Redesigning the interface of a minibinder for a DUF4357 domain protein

The surface this binder covers is a mix of loops and short helices on a DUF4357 domain-containing protein from Paenibacillaceae. It includes hydrophobic residues near the target's N-terminus, a helical tryptophan, and a stretch of serines, asparagine and aspartate that can form hydrogen bonds.

The target sequence is MLTIKAKLKPAPQSNLTANIFLNDATGVYDSSAGIYERVVLLPGSILAKHDTKGWIYRDLESLVRSEHVEKIGNQYKVLKPIVGSTSGTAAAVLGEGVVPNGFDEWKLATGKSINESGER

The 71-residue starting binder is SDFVKEFLKIFKELESEEFKKNGSVDVSKVIKEAFLKTVEKYGSSDDSKSFLIFVFDNGPKNYDELVKLIQ

This is the structural model for those sequences.
């Protein structure tokens, strides 16, 4: 079976203006970016707990080591911009055990999802 | 794999049923339902969850696109 994992990584550049929101996270969605560079998570964003055996954990711990993310209790706080796929970033925000469609979960300022807005 | 084959089979069945009932298909819903039914038979794993994320991120619009995505 083909196995593709979300790959959260340092953003190559930052955008200052959030256009999508999910819980206590803010991001920049760019429909023209490649699938794994489509959402930048902005500093101040809070990411949920992830199981140490879970599929996102290694990315988050690598980002802690590079000081892009800070572990605070059972959550993570984004310190410097990080980037991933639309659904991978949504999973990071929502937590272990959630396998979301990020195009339905990420909300624009209007309160509509990316899918509902037609922005996909 | 047997997981992916079953997922494709169930997706096709649910896509057809939804089209018959509604005249259109909410593909995100059908993907999620097909995944859950497949998990009932085979269990879930990090590999199957990553597969679902991959499918959502690529956004296939129908069975033919899903097959092309997976090969």
């Amino acid at each position: 079976m083909l196995t593709i994992k979300a790959k959260l990584k340092p953003a190559p550049q930052s955008n200052l203006t959030a256009n999508i929101f999910l819980n206590d996270a803010t991001g920049v969605y760019d429909s023209s970016a490649g699938i794994y560079e489509r959402v930048v998570l902005l500093p101040g964003s809070i990411l949920a707990k992830h199981d140490t055996k879970g599929w996102i954990y290694r990315d988050l711990e690598s980002l802690v080591r590079s000081e892009h993310v800070e572990k605070i209790g059972n959550q993570y706080k984004v310190l410097k911009p990080i980037v991933g796929s639309t659904s991978g970033t949504a999973a990071a925000v929502l937590g272990e055990g959630v396998v979301p469609n990020g195009f339905d979960e990420w909300k624009l300022a209007t309160g509509k999802s990316i899918n509902e807005s037609g922005e996909r | 794999s047997d997981f992916v084959k079953e997922f494709l089979k169930i997706f096709k069945e649910l896509e057809s049923e939804e089209f018959k009932k509604n005249g259109s298909v909410d593909v995100s819903k059908v993907i999620k339902e097909a995944f859950l039914k497949t998990v009932e038979k085979y269990g879930s794993s990090d590999d199957s969850k990553s597969f679902l994320i991959f499918v959502f991120d690529n956004g296939p619009k129908n069975y033919d696109e899903l097959v092309k995505l997976i090969q």

Every structure and binding outcome here comes from computation, not experiment. The binder lays its third helix across the target, with an additional contact from its second. Each design is made from, and compared with, the parent, meaning the best sequence up to that point. Mutations are always in the binder.

The first design changes serine 28 to tyrosine. This serine, in helix 2, hydrogen bonds to the target's Asn101 and Asp104. The mutation is predicted to be strongly affinity-reducing, and it is dropped. The model cannot place the binder reliably, so there are no new contacts to read. Tyrosine keeps a hydroxyl but holds it much farther from the backbone, probably too far for the same partners.

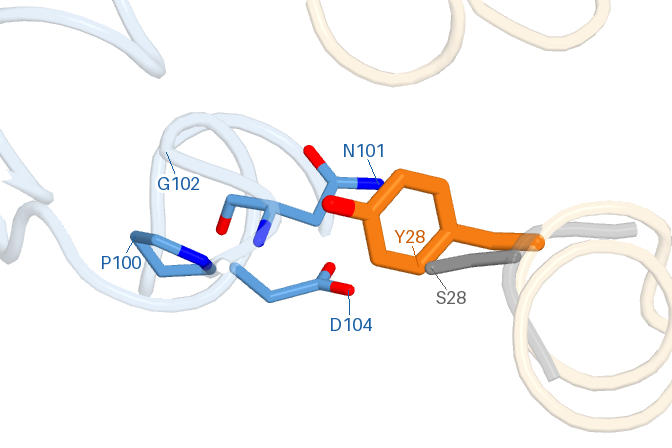
Serine 28 to tyrosine, laid onto the parent's pose near target Asn101 and Asp104, with the old side chain gray, the new one orange and target residues blue. Each close-up shows one of several predicted models, with close polar atoms joined by dashes; the text goes by what most predictions agree on, which may be fewer bonds.

Next is isoleucine 53 to proline, in the middle of helix 3, where the isoleucine rests against target Trp55, Ser87 and Val99. Predicted binding is greatly diminished, and the parent stands. No dependable complex emerges. Proline lacks a backbone NH and tends to kink a helix, so it likely disturbs the main binding element as well as removing hydrophobic bulk.

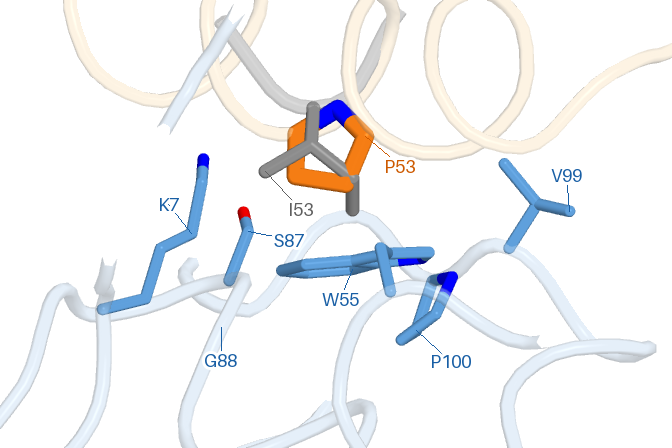
Isoleucine 53 to proline, with target Trp55, Ser87 and Val99.

Aspartate 47, also in helix 3, has no consistent contact with the target. Changing aspartate 47 to leucine leaves predicted binding about the same, and the mutation is not kept. The leucine only grazes target Leu2, while binder Ser50 loses its hydrogen bond to the backbone of target Ile4. This position seems too peripheral for added hydrophobicity to gain much.

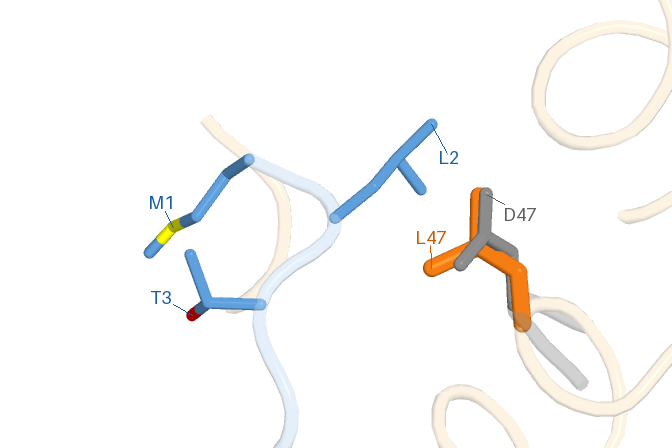
Aspartate 47 to leucine, beside target Met1, Leu2 and Thr3.

The following design takes phenylalanine 56 to tyrosine. The helix 3 ring lies against target Pro100 and Asn101, and its backbone hydrogen bonds to target Arg120. This one is classed as affinity-enhancing in the predictions and becomes the parent. Tyrosine keeps the same contacts, and binder Asp46 comes away from target Trp55. A hydroxyl may suit this partly polar spot, but no new hydrogen bond appears, so the contacts do not explain the gain.

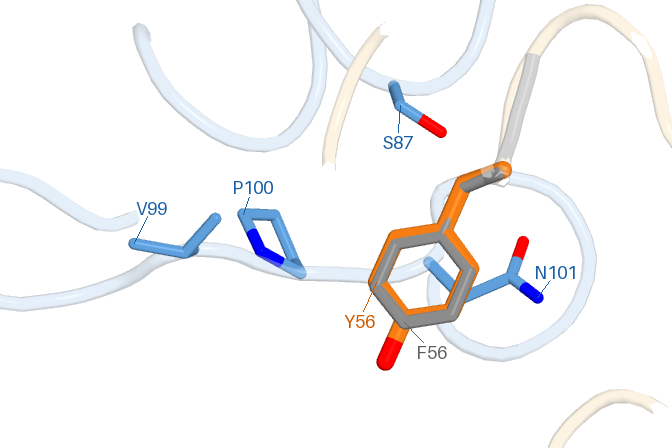
Phenylalanine 56 to tyrosine, with target Val99, Pro100 and Asn101.

Now consider aspartate 57 to glutamate. The aspartate, late in helix 3, sits against target Ser85 and Ser87 and hydrogen bonds to both, including the backbone of Ser87. Modelled binding is diminished, so aspartate stays. The glutamate is nevertheless well connected: it forms a salt bridge with target Arg38, hydrogen bonds to Thr86 and the Ser87 backbone, and touches Ile35, Ser85 and Phe103. Elsewhere, binder Phe35 and Leu36 meet target Val98, binder Asp46 pairs with target Arg58, and binder Ile53 leaves target Ser87. The extra methylene apparently trades a close fit to the serines for a shifted arrangement. More contacts need not mean a better interface.

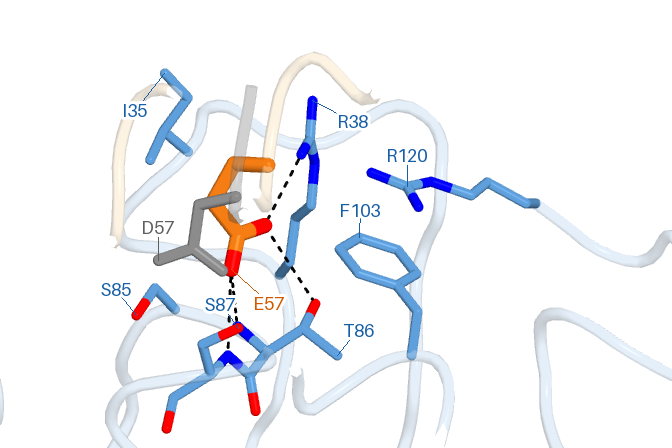
Aspartate 57 to glutamate, among target Arg38, Ser85, Thr86 and Ser87.

Serine 28 to glycine removes the side chain that bonds to target Asn101 and Asp104. Built into the parent, it is predicted to loosen binding severely and is discarded. Glycine holds no lasting contact. Binder Asp46 picks up target Gly54 and the Trp55 backbone, but binder Ile53 loses that tryptophan. With both a larger and a smaller residue faring badly, the likely requirement is a hydroxyl at serine's reach, though glycine may also destabilize helix 2.

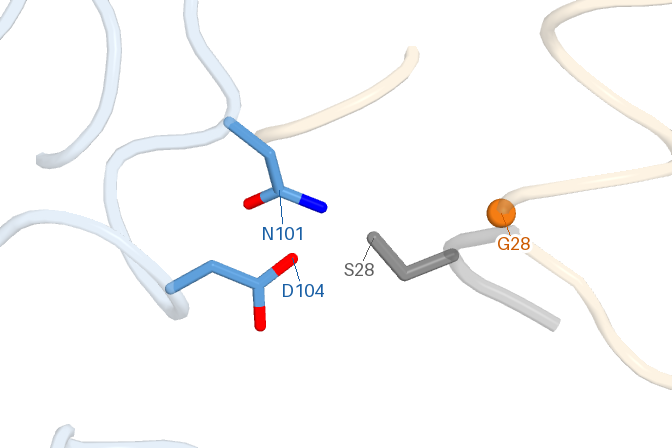
Serine 28 to glycine, facing target Asn101 and Asp104.

Tyrosine 56 to glutamate replaces the ring lying on target Pro100 and Asn101. The predicted classification is strongly affinity-reducing, and tyrosine is retained. The binder has no trustworthy placement. Aromatic rings stack well on proline, and a flexible carboxylate is probably a poor substitute for that flat surface.

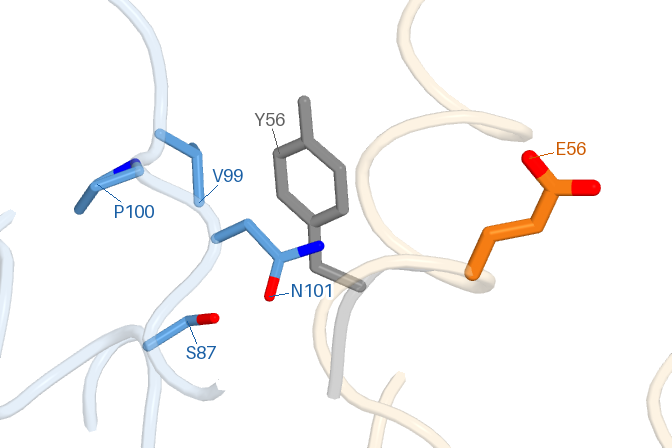
Tyrosine 56 to glutamate, near target Pro100 and Asn101.

Lysine 49, early in helix 3, leans on target Val99, and here the mutation is lysine 49 to glutamate. Computed binding is enhanced, making this the new parent. Glutamate still touches Val99. The difference shows up at binder Asp46, which now contacts target Gly54, hydrogen bonds to the Trp55 backbone and forms a salt bridge with Arg58. The benefit may be indirect, through how this end of the helix settles, although similar Asp46 contacts have appeared in poorer designs.

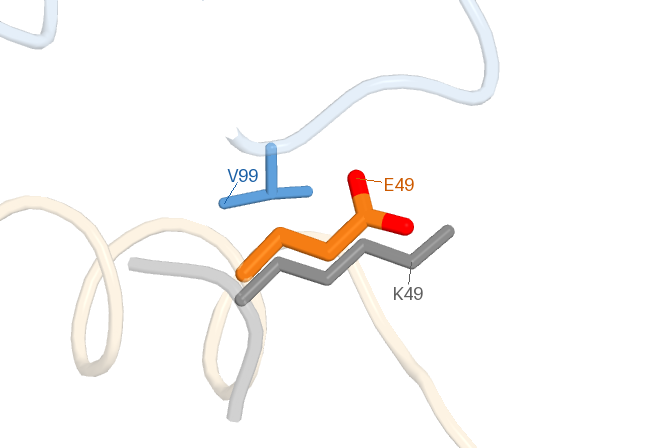
Lysine 49 to glutamate, next to target Val99.

The next design combines serine 28 to alanine, serine 50 to valine and tyrosine 56 to phenylalanine. Ser28 bonds to target Asn101 and Asp104, Ser50 now touches target Ile4 and hydrogen bonds to Trp55, and Tyr56 covers target Pro100 and Asn101. Together the mutations are expected to loosen binding greatly, and none is kept. The complex cannot be modelled with confidence. Each removes a hydroxyl. The earlier results make position 28 a natural suspect, but the effects cannot be separated.

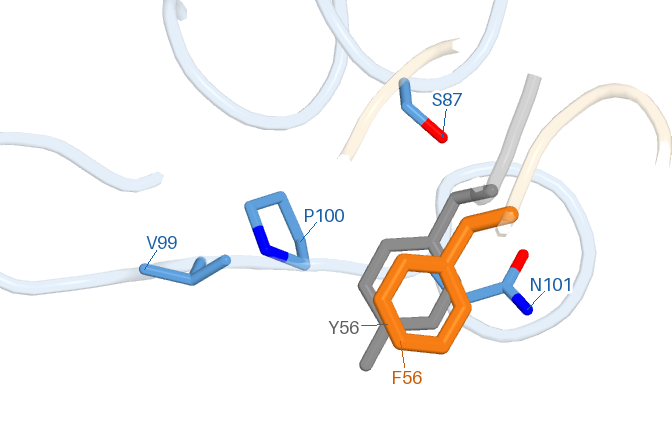
Tyrosine 56 to phenylalanine, with target Pro100 and Asn101.

Another combination is glutamate 49 to arginine, serine 50 to lysine and tyrosine 56 to arginine. On the target, the old residues touch Val99, Ile4 and Trp55, and Pro100 and Asn101, respectively. The set is predicted to be strongly affinity-reducing and is set aside. Again the binder's placement is uncertain. Losing the ring at 56 would fit the glutamate result there, but this design also adds considerable positive charge to one helix.

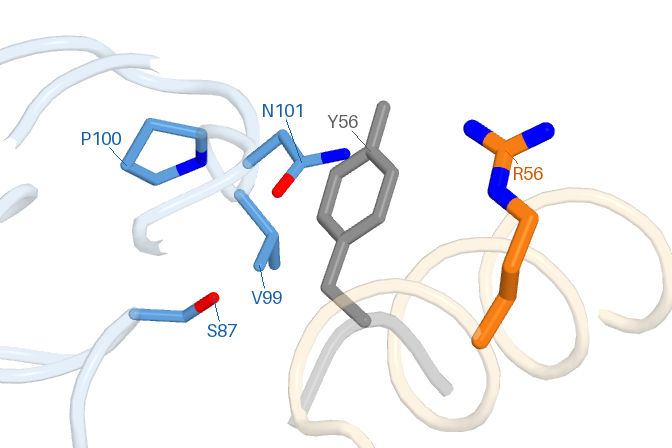
Tyrosine 56 to arginine, with target Val99, Pro100 and Asn101.

Glutamate 49 to glutamine removes the charge from the residue beside target Val99 while keeping its shape. Predicted binding is essentially unaffected, and the parent keeps glutamate. Glutamine makes the same contact, which suggests that glutamate's advantage over lysine does not depend on negative charge.

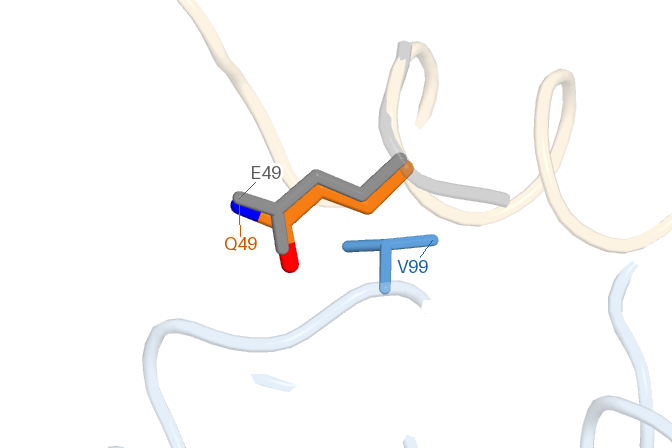
Glutamate 49 to glutamine, beside target Val99.

Aspartate 47 to tyrosine puts a large ring where the parent has no regular target contact. The mutation roughly preserves modelled binding and is not adopted. Tyrosine does reach target Ile4, but as with leucine, extra contact at this edge appears to be worth little.

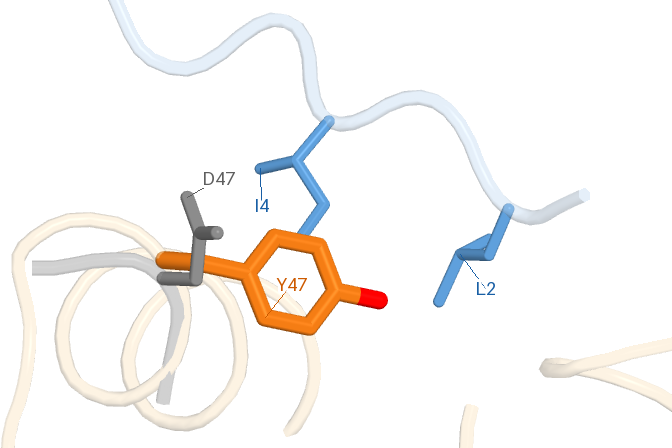
Aspartate 47 to tyrosine, near target Leu2 and Ile4.

Consecutive helix 3 residues change next: phenylalanine 51 to valine, leucine 52 to phenylalanine and isoleucine 53 to alanine. Phe51 brushes target Ile4, Leu52 rests on target Val99, and Ile53 spans target Trp55, Ser87 and Val99. The prediction is a large reduction in affinity, so the parent is unchanged. No credible pose results. Shrinking two side chains and enlarging the one between them probably spoils the hydrophobic fit, though no single mutation can be blamed.

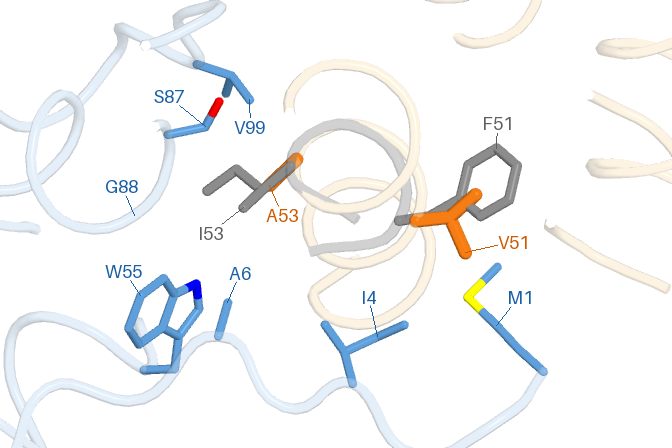
Isoleucine 53 to alanine and phenylalanine 51 to valine, laid onto the parent's pose by target Ile4, Trp55, Ser87 and Val99.

Then come aspartate 47 to arginine, serine 50 to lysine and isoleucine 53 to leucine. Asp47 is free of the target, Ser50 meets target Ile4 and Trp55, and Ile53 lies against target Trp55, Ser87 and Val99. Predicted binding is enhanced, and all three pass into the parent. Arg47 finds no stable partner. Lys50 lies along target Ala6 and Trp55, despite the nearby like charge of Arg58, and Leu53 keeps isoleucine's partners while adding target Ala91. Fuller packing around the tryptophan is a plausible cause, but the credit belongs to the set.

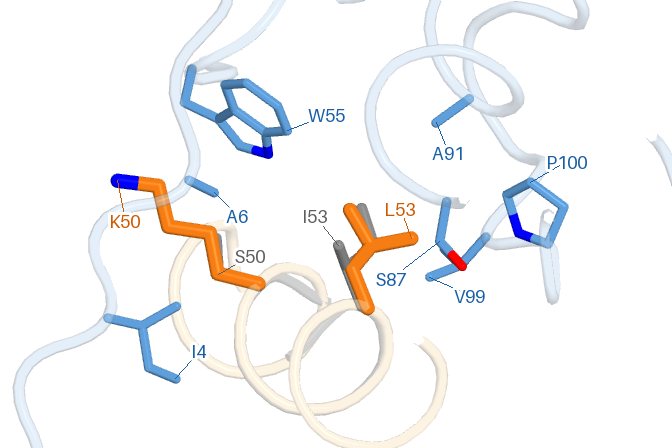
Isoleucine 53 to leucine and serine 50 to lysine, with target Ala6, Trp55, Ala91 and Val99.

The next design carries aspartate 46 to asparagine, phenylalanine 51 to methionine and leucine 53 to glutamine. Asp46 engages target Gly54, Trp55 and Arg58, Phe51 now sits on target Leu2 and Ile4, and Leu53 touches target Trp55, Ser87, Ala91 and Val99. These mutations loosen modelled binding and are left behind. Asn46 keeps Gly54 and bonds to the backbone of target Lys53, but cannot form the salt bridge. Met51 only skims Ile4. Gln53 hydrogen bonds to target Ser85 and touches Ala6, Trp55, Ser87 and Gly88, giving up Ala91 and Val99, while binder Asp57 closes against Ser85. The new polar contacts apparently do not repay the lost charge pair and hydrophobic packing.

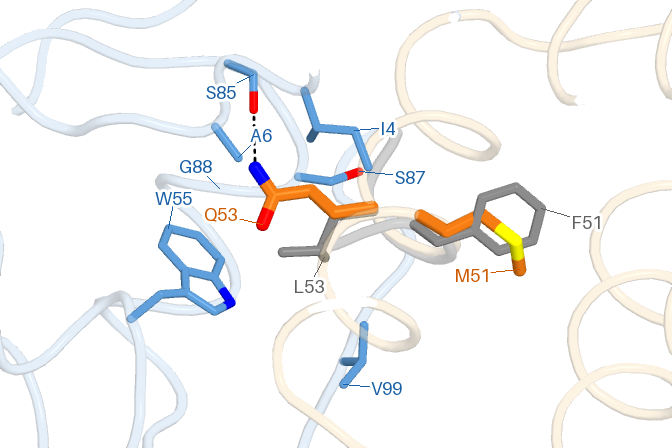
Leucine 53 to glutamine and phenylalanine 51 to methionine, with target Ile4, Trp55, Ser85 and Val99.

Glutamate 49 to arginine, lysine 50 to arginine and isoleucine 70 to glutamine are tried together. Glu49 touches target Val99, Lys50 lies on target Ala6 and Trp55, and Ile70, in helix 4, grazes target Leu2. The combination is predicted to be affinity-neutral and is not carried forward. Arg49 keeps Val99, Arg50 keeps Trp55 and stays near Arg58 but loses Ala6, and Gln70 remains marginal. Since Arg49 and Lys50 have each now appeared in an acceptable design, their earlier poor showing points more toward the arginine at 56 that accompanied them.

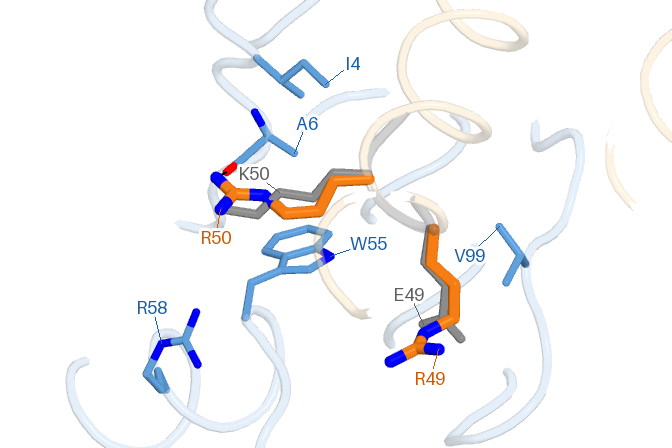
Lysine 50 to arginine and glutamate 49 to arginine, with target Trp55, Arg58 and Val99.

Glycine 59 to glutamine adds a side chain in the loop after helix 3, where glycine makes only slight contact with target Arg120. Computed binding is about the same, and glycine stays. Glutamine settles against target Phe103 and Arg120, but binder Tyr56 and Asp57 lose their backbone hydrogen bonds to Arg120. The gain and loss may simply cancel.

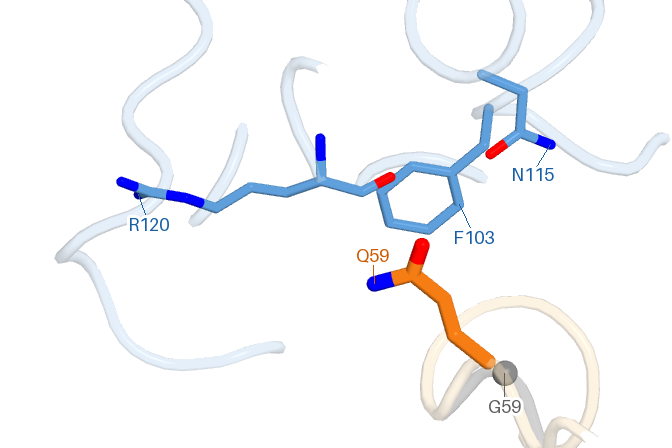
Glycine 59 to glutamine, near target Phe103 and Arg120.

The best design overall therefore carries Arg47, Glu49, Lys50, Leu53 and Tyr56. Its interface is modelled with confidence, and it is predicted to bind far better than the starting binder.

Its sequence is SDFVKEFLKIFKELESEEFKKNGSVDVSKVIKEAFLKTVEKYGSSDRSEKFLLFVYDNGPKNYDELVKLIQ

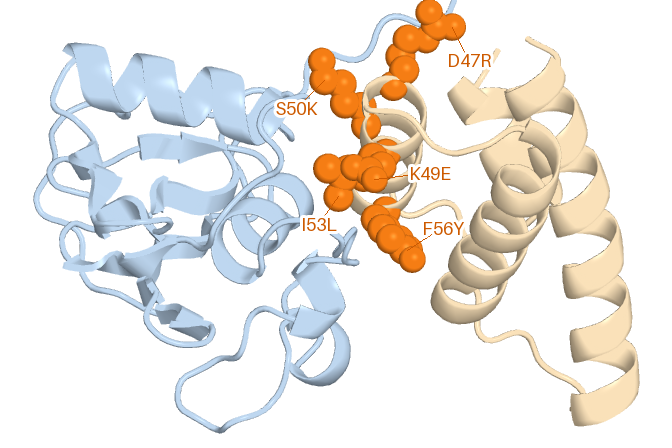
The whole final complex, with the target pale blue, the binder pale orange and side chains that differ from the start as orange spheres.

For this target, the predictions favor a hydrophobic helix face with short polar residues at its margins. Binder position 53 suits a branched aliphatic side chain, leucine in the best design, against target Trp55, Ala91 and Val99. Binder Phe51 and Phe54 cover target Leu2 and Ile4, and Leu52 adds to the Val99 contact, though none of these is tested alone. Position 56 favors a ring on target Pro100, tyrosine over phenylalanine. Ser28 is the preferred partner for target Asn101 and Asp104, and Asp57 for target Ser85 and Ser87. Binder Asp46 pairs with target Arg58, and a long side chain at 50 can lie along target Trp55. At 49, glutamate or glutamine is favored over lysine, while 47 and 59 seem to offer little. The predictions argue against resizing Ser28, lengthening Asp57, putting proline at 53 or replacing the ring at 56 with a charge, and, less directly, against small or polar residues at 53.